The target is a MATH domain-containing protein from Eurotiomycetidae fungi, and the sequence used may be just one domain of it. Its binding site spans several strands and the loops beside them.

Target sequence: MPSNKDRLYVVLYARGGAPTMPGKEDTYHWSFIVGPKIETEGKRGVRYHAKEKPKAGGGSTWLFEEFECQLTATSMLLVRVMVGKVEDGNRLVQILRTTPIRQDQVGWNCVVWIREALERLKADNTALGTSVIDWETVRNASMAYCQRKKDQHRFDGQGNFDMAKAPTYDLIERKETII

The starting design is a helical minibinder of 77 residues: MELTLEEVLEEAKEMHERLEREYGKEVERISREEGLTENERRVLARRYALKIRQKLKEFFKENGMDSAFNEFMLERE

Computed backbone of the complex, before any changes:
């Protein structure tokens, strides 16, 4: 039994615009991060998301981005929700890279991309080992966790939090692993 | 008069660099004067980083370019 499987996180970032979705999921920018089980100093992960890119004439376009990133907290990173252990990293990346950017669909955004990617991972059933990737479950946990940390003043510079670490919730074990 | 996207991004870059420089000096000054531990200094620096984020968020909002805020910050963090 492999002991060092990478982890798949759903990550919520601060976002500048007003939410438009009925559930207000787009209050945040949604992304995946894949990172190591053990996050020792200097370890990095990879962010996968539909990035919103502004256009010179107004409005924006969406494009897939795969980007090596730090695992430590940034001002934009709000929470991480661990949703799965990676069994086949190459297959995982293939699924994410081929999840469509639906540029012309009214109301489409990064949240819809995450939902579709999770549905594709679930249907694939091989890229992830132990996981909780049902969209409703992931969405509810992520929104509730981020709201809870917001209520605790985690993101406004108050309190005695370790500001180098991003708050993290393990959805498989249903417990917070980093405050 | 409305700024172009290019002008907004350039002004945001200058604003971000100025704030990082000014707040970096303030963090160093307070850390020295109050004898902050490394952890206390990190907390202080993060509080200033959050102030920078808020100022840039409002700048992009005032220019009607909220989507530029997200890209701008994520590429620099």
């Amino acid at each position: 039994m492999p002991s060092n499987k990478d982890r798949l996180y759903v990550v919520l970032y601060a976002r500048g615009g007003a939410p438009t979705m009925p559930g207000k999921e787009d209050t945040y920018h949604w992304s995946f991060i894949v990172g190591p089980k053990i996050e020792t100093e200097g370890k990095r992960g990879v962010r996968y998301h539909a990035k919103e890119k502004p256009k010179a004439g107004g409005g924006s376009t969406w494009l897939f981005e795969e980007f090596e990133c730090q695992l430590t907290a940034t001002s934009m990173l709000l929470v991480r929700v661990m949703v799965g252990k990676v069994e086949d990293g190459n297959r995982l990346v293939q699924i994410l890279r081929t999840t469509p950017i639906r540029q012309d669909q009214v109301g489409w955004n990064c949240v819809v991309w995450i939902r579709e990617a999770l549905e594709r991972l679930k249907a694939d059933n091989t890229a992830l080992g132990t996981s909780v990737i049902d969209w409703e479950t992931v969405r509810n946990a992520s929104m509730a966790y981020c709201q809870r940390k917001k209520d605790q003043h985690r993101f406004d510079g108050q309190g005695n939090f370790d500001m180098a670490k991003a708050p993290t919730y393990d959805l498989i074990e249903r417990k917070e692993t980093i405050i | 008069m409305e700024l172009t996207l290019e002008e907004v991004l350039e002004e945001a870059k200058e604003m971000h660099e100025r704030l990082e420089r000014e707040y970096g000096k303030e963090v160093e000054r307070i850390s020295r004067e109050e004898g902050l531990t490394e952890n206390e200094r990190r907390v202080l620096a993060r509080r200033y980083a959050l102030k920078i984020r808020q100022k840039l968020k409002e700048f992009f909002k005032e220019n009607g370019m909220d989507s530029a805020f997200n890209e701008f910050m994520l590429e620099r963090e």

Its helix 2 lies along the target's T74–M76 and D156–M163 loop segments, while helix 3 reaches target Y13–G17, E52–P54 and M76. None of these binders has been made or assayed, and all structures and binding effects are computed. Each mutant is built from, and compared with, the best design so far, called the parent. Replacements always refer to the binder.

The first mutant combines L74Q and E77V. L74 rests on target Y13 and M76, and E77 hydrogen-bonds to target T74, S75 and M76. Predicted binding is sharply reduced. Q74 lies against target H29 instead, and V77 only grazes target T74. Losing a hydrophobic contact and a hydrogen-bond network probably explains the drop, though their shares are unknown.

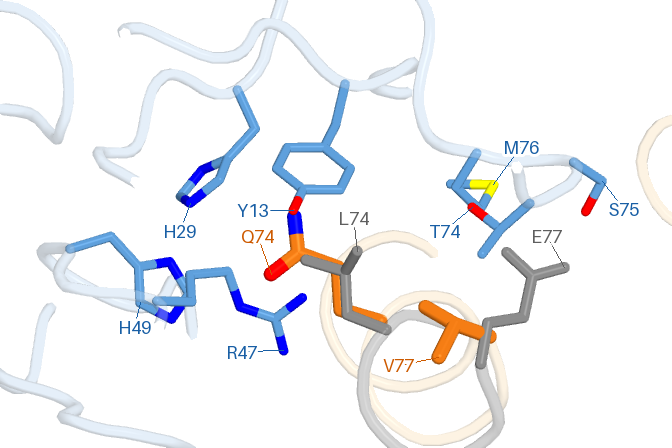
E77V and L74Q near target Y13, H29 and T74–M76, with old side chains gray, new ones orange and target residues blue. These views use one predicted model apiece and draw its polar contacts as dashes; the text follows the consensus of the predictions, so the two can differ.

R46L and L50K both alter helix 2. R46 hydrogen-bonds to the target's A73 backbone and touches its T74 and M163, while L50 meets target S75 and D156. The mutant underperforms in silico. L46 keeps the packing without the bond, and K50 bonds to the target's F155 backbone. Binder R47 also loses its bond to target G157, so the new bond may not repay the losses.

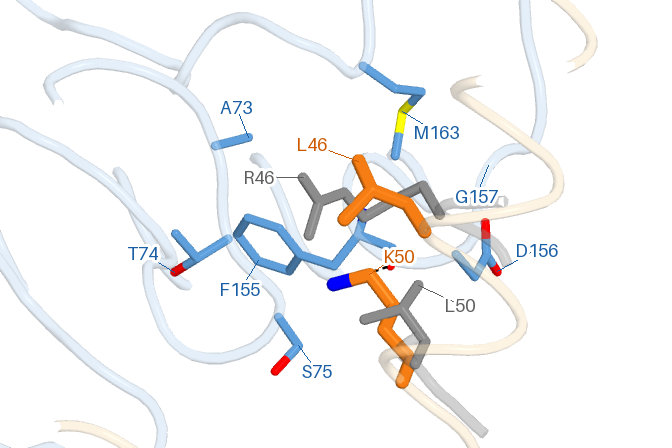
R46L and L50K beside target A73–S75, F155–G157 and M163.

A68W and M73W enlarge residues that touch target P54 and M76, respectively. This pair is far inferior by the score. W68 extends to target K55 and W73 hydrogen-bonds to target S75, but binder L5, L50 and S67 lose contacts. The large rings may disturb the fit around them.

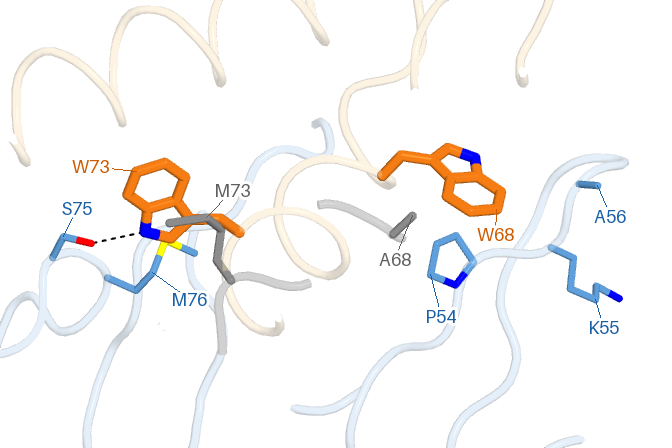
M73W and A68W with target P54–A56, S75 and M76.

Next come K57H and N70W. K57 skims target R15 and G16, while N70 touches R15 and hydrogen-bonds to the target backbone at A14 and G16. The combination is predicted to be very harmful. H57 stays marginal, and W70 contacts target R15, H29 and M76 without the backbone bonds. A small amide plausibly suits this loop better than an indole, although N70W is not tested alone.

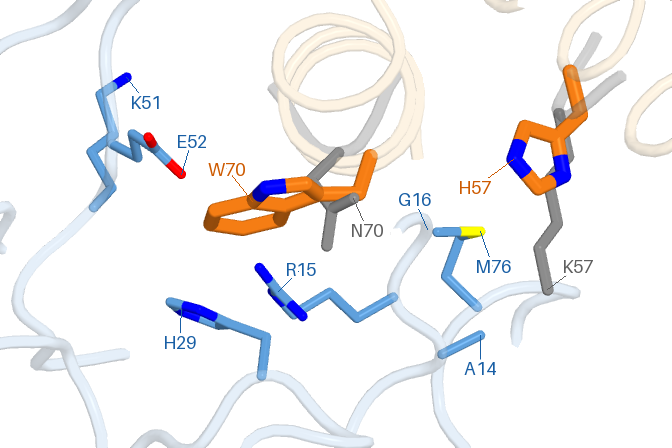
N70W and K57H near target A14–G16, H29 and M76.

R46W, on its own, replaces the arginine that reaches target A73, T74 and M163. Predicted binding is essentially unchanged, and the parent stays. W46 retains only the M163 contact, which suggests that the bond to A73 is dispensable in this parent, or that the ring makes up for it.

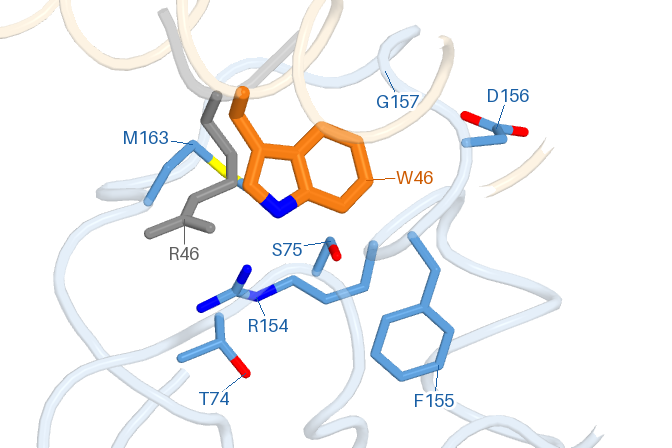
R46W among target T74, S75, R154–G157 and M163.

L50Q and L74I replace the leucines that meet target S75 and D156, and target Y13 and M76, respectively. The result is inferior by the score. Q50 makes only glancing contacts, while I74 keeps Y13 but trades M76 for target K51. Binder N70 and E77 each lose a hydrogen bond, hinting that the leucines help seat their neighbours.

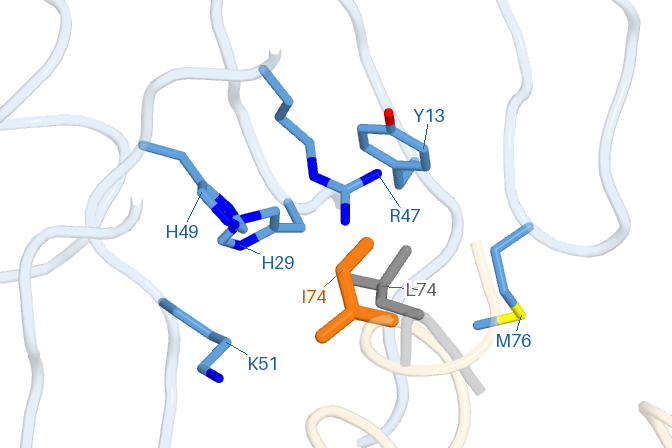
L74I with target Y13, H29, K51 and M76.

The next mutant carries V43R and K57L. V43 touches target M163, and K57 lies at the edge of target R15 and G16. It outperforms the parent in silico, and both replacements are carried forward. R43 keeps M163 and adds a hydrogen bond to target N160, while L57 settles against target G16. Arginine's reach and leucine's closer fit could each contribute.

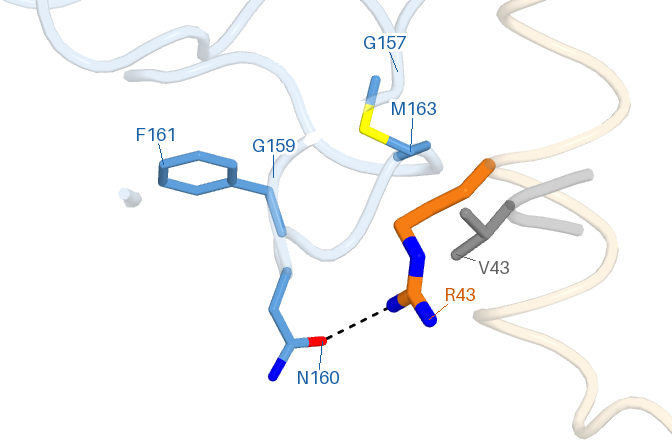
V43R beside target G157, G159, N160, F161 and M163.

R42F and R47Y exchange arginines for aromatics. In the new parent, R42 forms a salt bridge with target D162 and touches target A164, and R47 hydrogen-bonds to the target's G157 backbone. Predicted binding is reduced. F42 just brushes target M163, and Y47 touches G157 without bonding. This loop, with its aspartates and exposed backbone, seems to favor arginine at one or both positions.

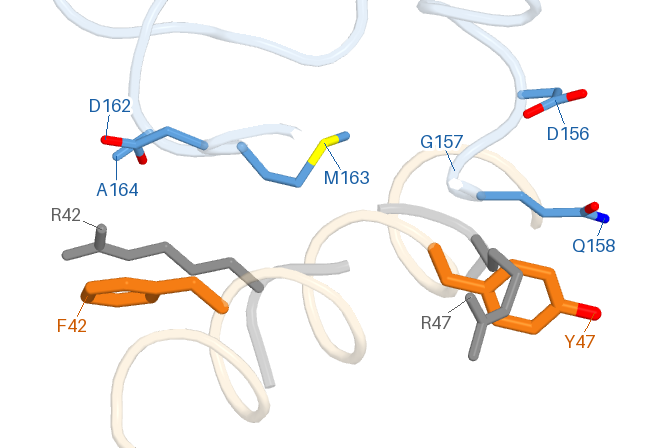
R47Y and R42F along target D156–Q158 and D162–A164.

A68Q and E77R alter the alanine against target P54 and the glutamate bonded to target T74–M76. The mutant underperforms badly in silico. Q68 still touches P54, but R77 makes only faint contacts with target F67, Q70 and T74. Losing the carboxylate, which can accept bonds from hydroxyls and backbone NH groups, is the likelier cause.

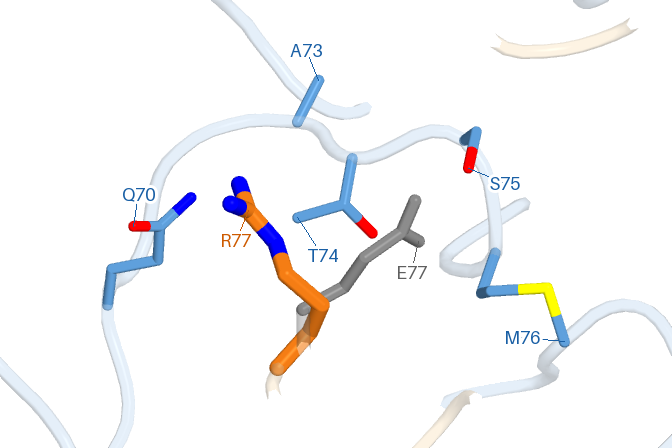
E77R near target Q70 and A73–M76.

F69S is paired with E71M. F69 lies against target G16 and M76, while E71 forms a salt bridge with target K51 and touches target K53. By the score, the mutant is far inferior. S69 hardly reaches G16, and M71 spreads over target H29, H49, K51 and E52 with no charge to pair. Binder N70 also loses its bonds to the target backbone, so the new packing apparently cannot offset the losses.

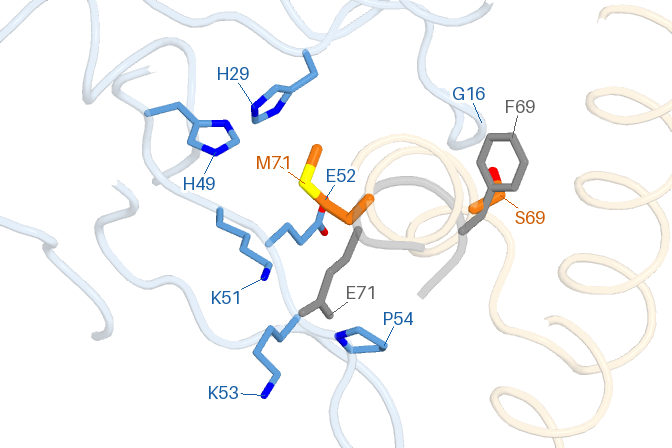
E71M and F69S with target G16, H29, H49 and K51–P54.

R47A and L50F change the arginine bonded to target G157 and the leucine against target D156. Together they are predicted to be harmful. F50 adds contacts with target S75 and F155, but A47 cannot make the bond, and binder R42 loses its salt bridge. Here too, extra packing seems a poor exchange for polar interactions.

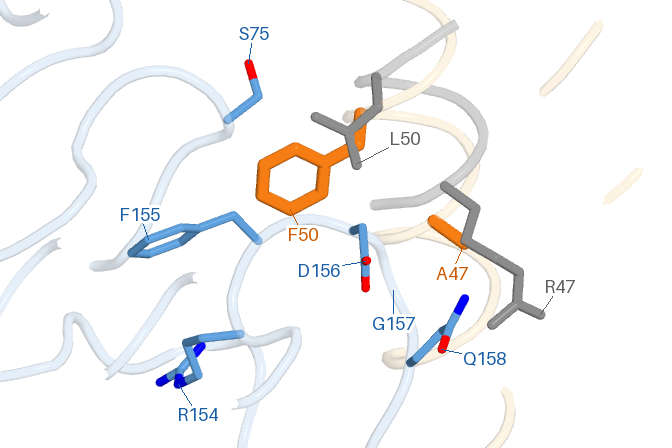
L50F and R47A beside target S75 and R154–Q158.

F69Q alone replaces the ring that lies against target G16 and M76. Predicted binding is reduced. Q69 loses M76 and scarcely touches G16, much as serine does. This isolates a contribution from F69, probably because a flat, nonpolar ring covers glycine and methionine better than a polar side chain can.

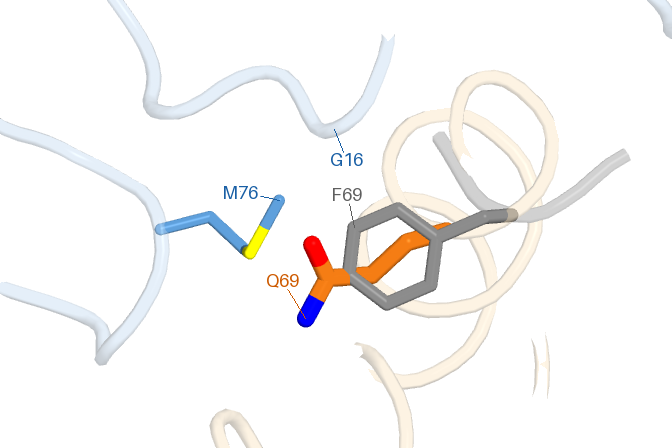
F69Q with target G16 and M76.

R53F comes with M65F. R53 hydrogen-bonds to the target's S75 backbone and touches its M76, while M65, in a binder loop, has no lasting contact with the target. The mutant is superior by the score and becomes the parent. F53 keeps M76, F65 lightly brushes target K55 and A56, and binder R46 now bonds to the target backbone at S75 and F155. The gain may come from aromatic packing against methionine, from the repositioned R46 or from F65.

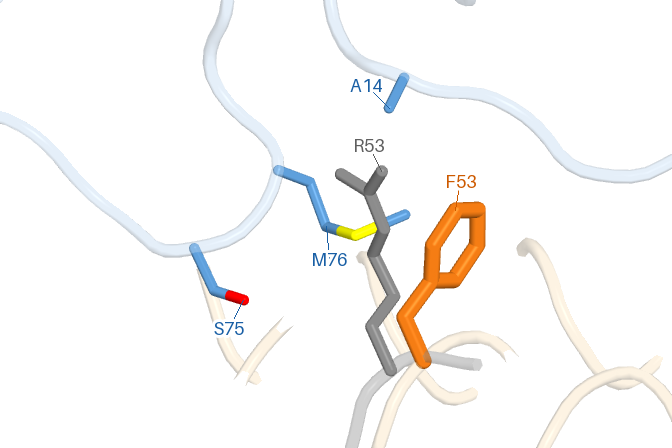
R53F near target A14, S75 and M76.

R46L and L74A are made in this new parent, where R46 adds contacts with target G157 and M163 to its backbone bonds, and L74 rests on target Y13 and H29. Predicted binding falls steeply. L46 touches only target F155, and A74 no longer reaches the target. Either loss could be responsible, since the earlier tolerance of R46W predates these R46 bonds.

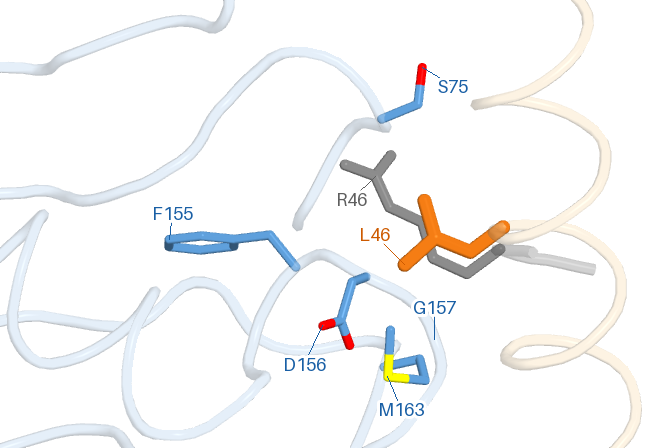
R46L among target S75, F155–G157 and M163.

R43E and F53E put acids where R43 touches target N160 and M163 and F53 touches target M76. The pair is predicted to be strongly harmful. E43 has only fleeting contacts with its loop, while E53 still meets M76. Negative charge likely suits neither a loop bearing target D156 and D162 nor a methionine surface.

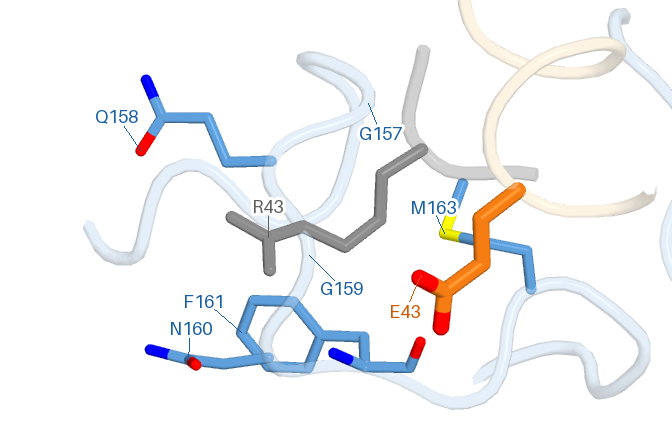
R43E beside target G157–F161 and M163.

A49F enlarges a helix 2 alanine that makes no consistent contact with the target. Predicted binding is improved, and F49 is kept. The ring reaches target S75 and M76, and binder R46 gains packing against target F155, although binder F69 loses M76. The phenylalanine appears to fill space that alanine leaves empty.

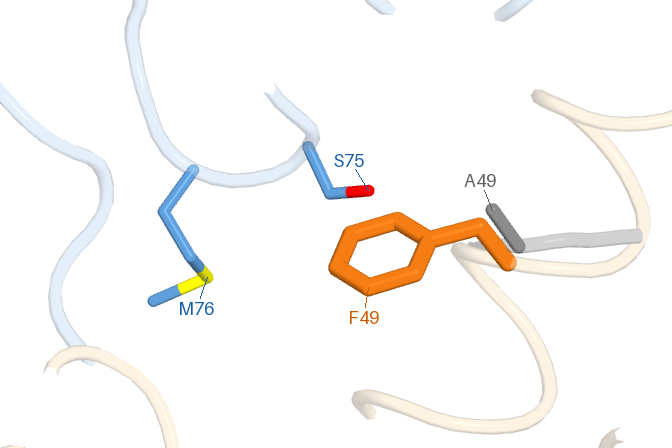
A49F with target S75 and M76.

L57N replaces the leucine against target G16. It is predicted to be harmless but brings no gain, so L57 stays. N57 only skims target G16 and G17. The leucine contact thus seems to matter little, which points toward V43R in the earlier paired gain, though removing K57 might also have helped.

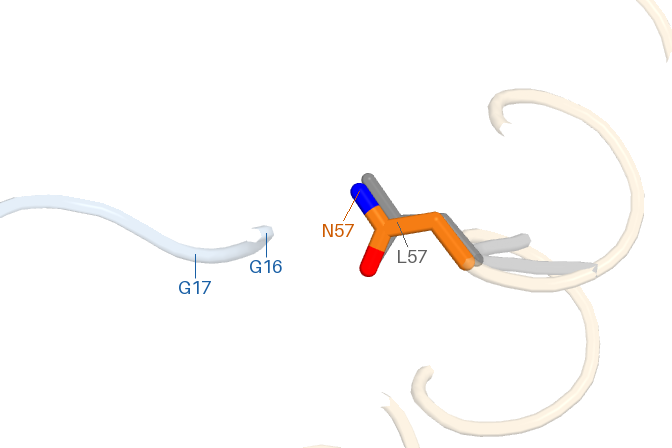
L57N near target G16 and G17.

K25R changes a helix 1 lysine that does not engage the target. The mutant performs about like the parent in silico and is not adopted. R25 also stays clear of the interface, so little effect is expected from a swap that preserves charge.

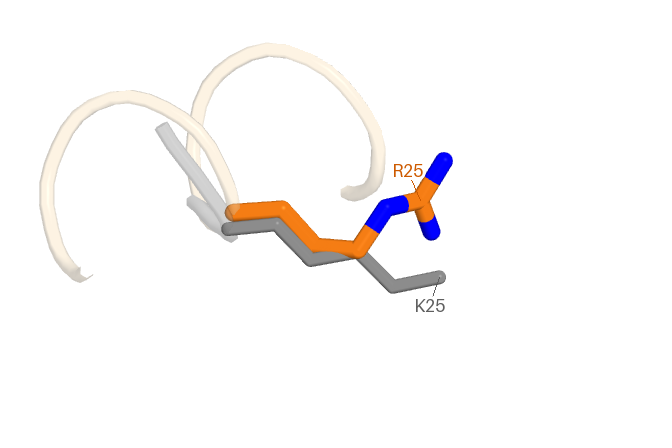
K25R, with no target residue close enough to be drawn.

The best design overall carries V43R, A49F, R53F, K57L and M65F. It is far superior to the start by the score, and its interface is predicted with confidence.

Final sequence: MELTLEEVLEEAKEMHERLEREYGKEVERISREEGLTENERRRLARRYFLKIFQKLLEFFKENGFDSAFNEFMLERE

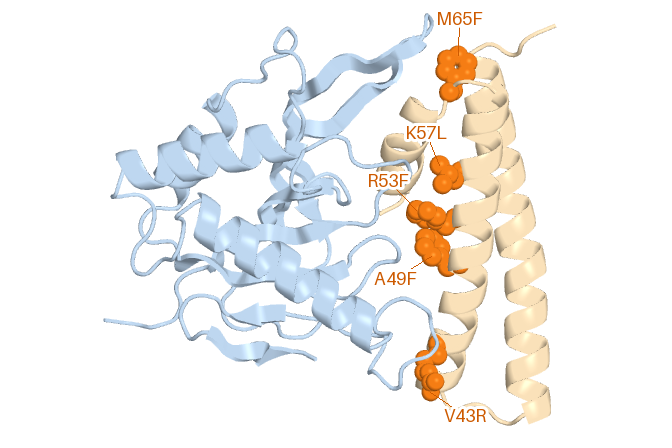
The final complex, with the target pale blue, the binder pale orange and side chains that differ from the start as orange spheres.

For this target, the predictions favor nonpolar, largely aromatic cover around its M76 and G16, supplied by binder F49, F53, F69 and M73. The evidence is most direct for F49 and F69, each tested alone. Along the target's F155–A164 loop, they favor arginines at binder positions 42, 43, 46 and 47, which pack against the loop and mostly donate hydrogen bonds to its backbone, with leucine at 50 against target D156. Position 46 does accept tryptophan in the starting design.

In and just beyond helix 3, the predictions favor a small A68 against target P54, N70 bonded to the target's G16 backbone, E71 paired with target K51, L74 against target Y13 and H29, and E77 bonded to target T74 and M76. These preferences rest on paired replacements and are less certain, while binder positions 25 and 57 tolerate the single changes tried.

The computed results argue against polar residues at binder position 69, acids at 43 and 53 together, tryptophans crowded into helix 3, and giving up the hydrogen bonds of R47, N70 or E77. The bulk they reward is a ring that reaches uncovered target surface, as F49 does.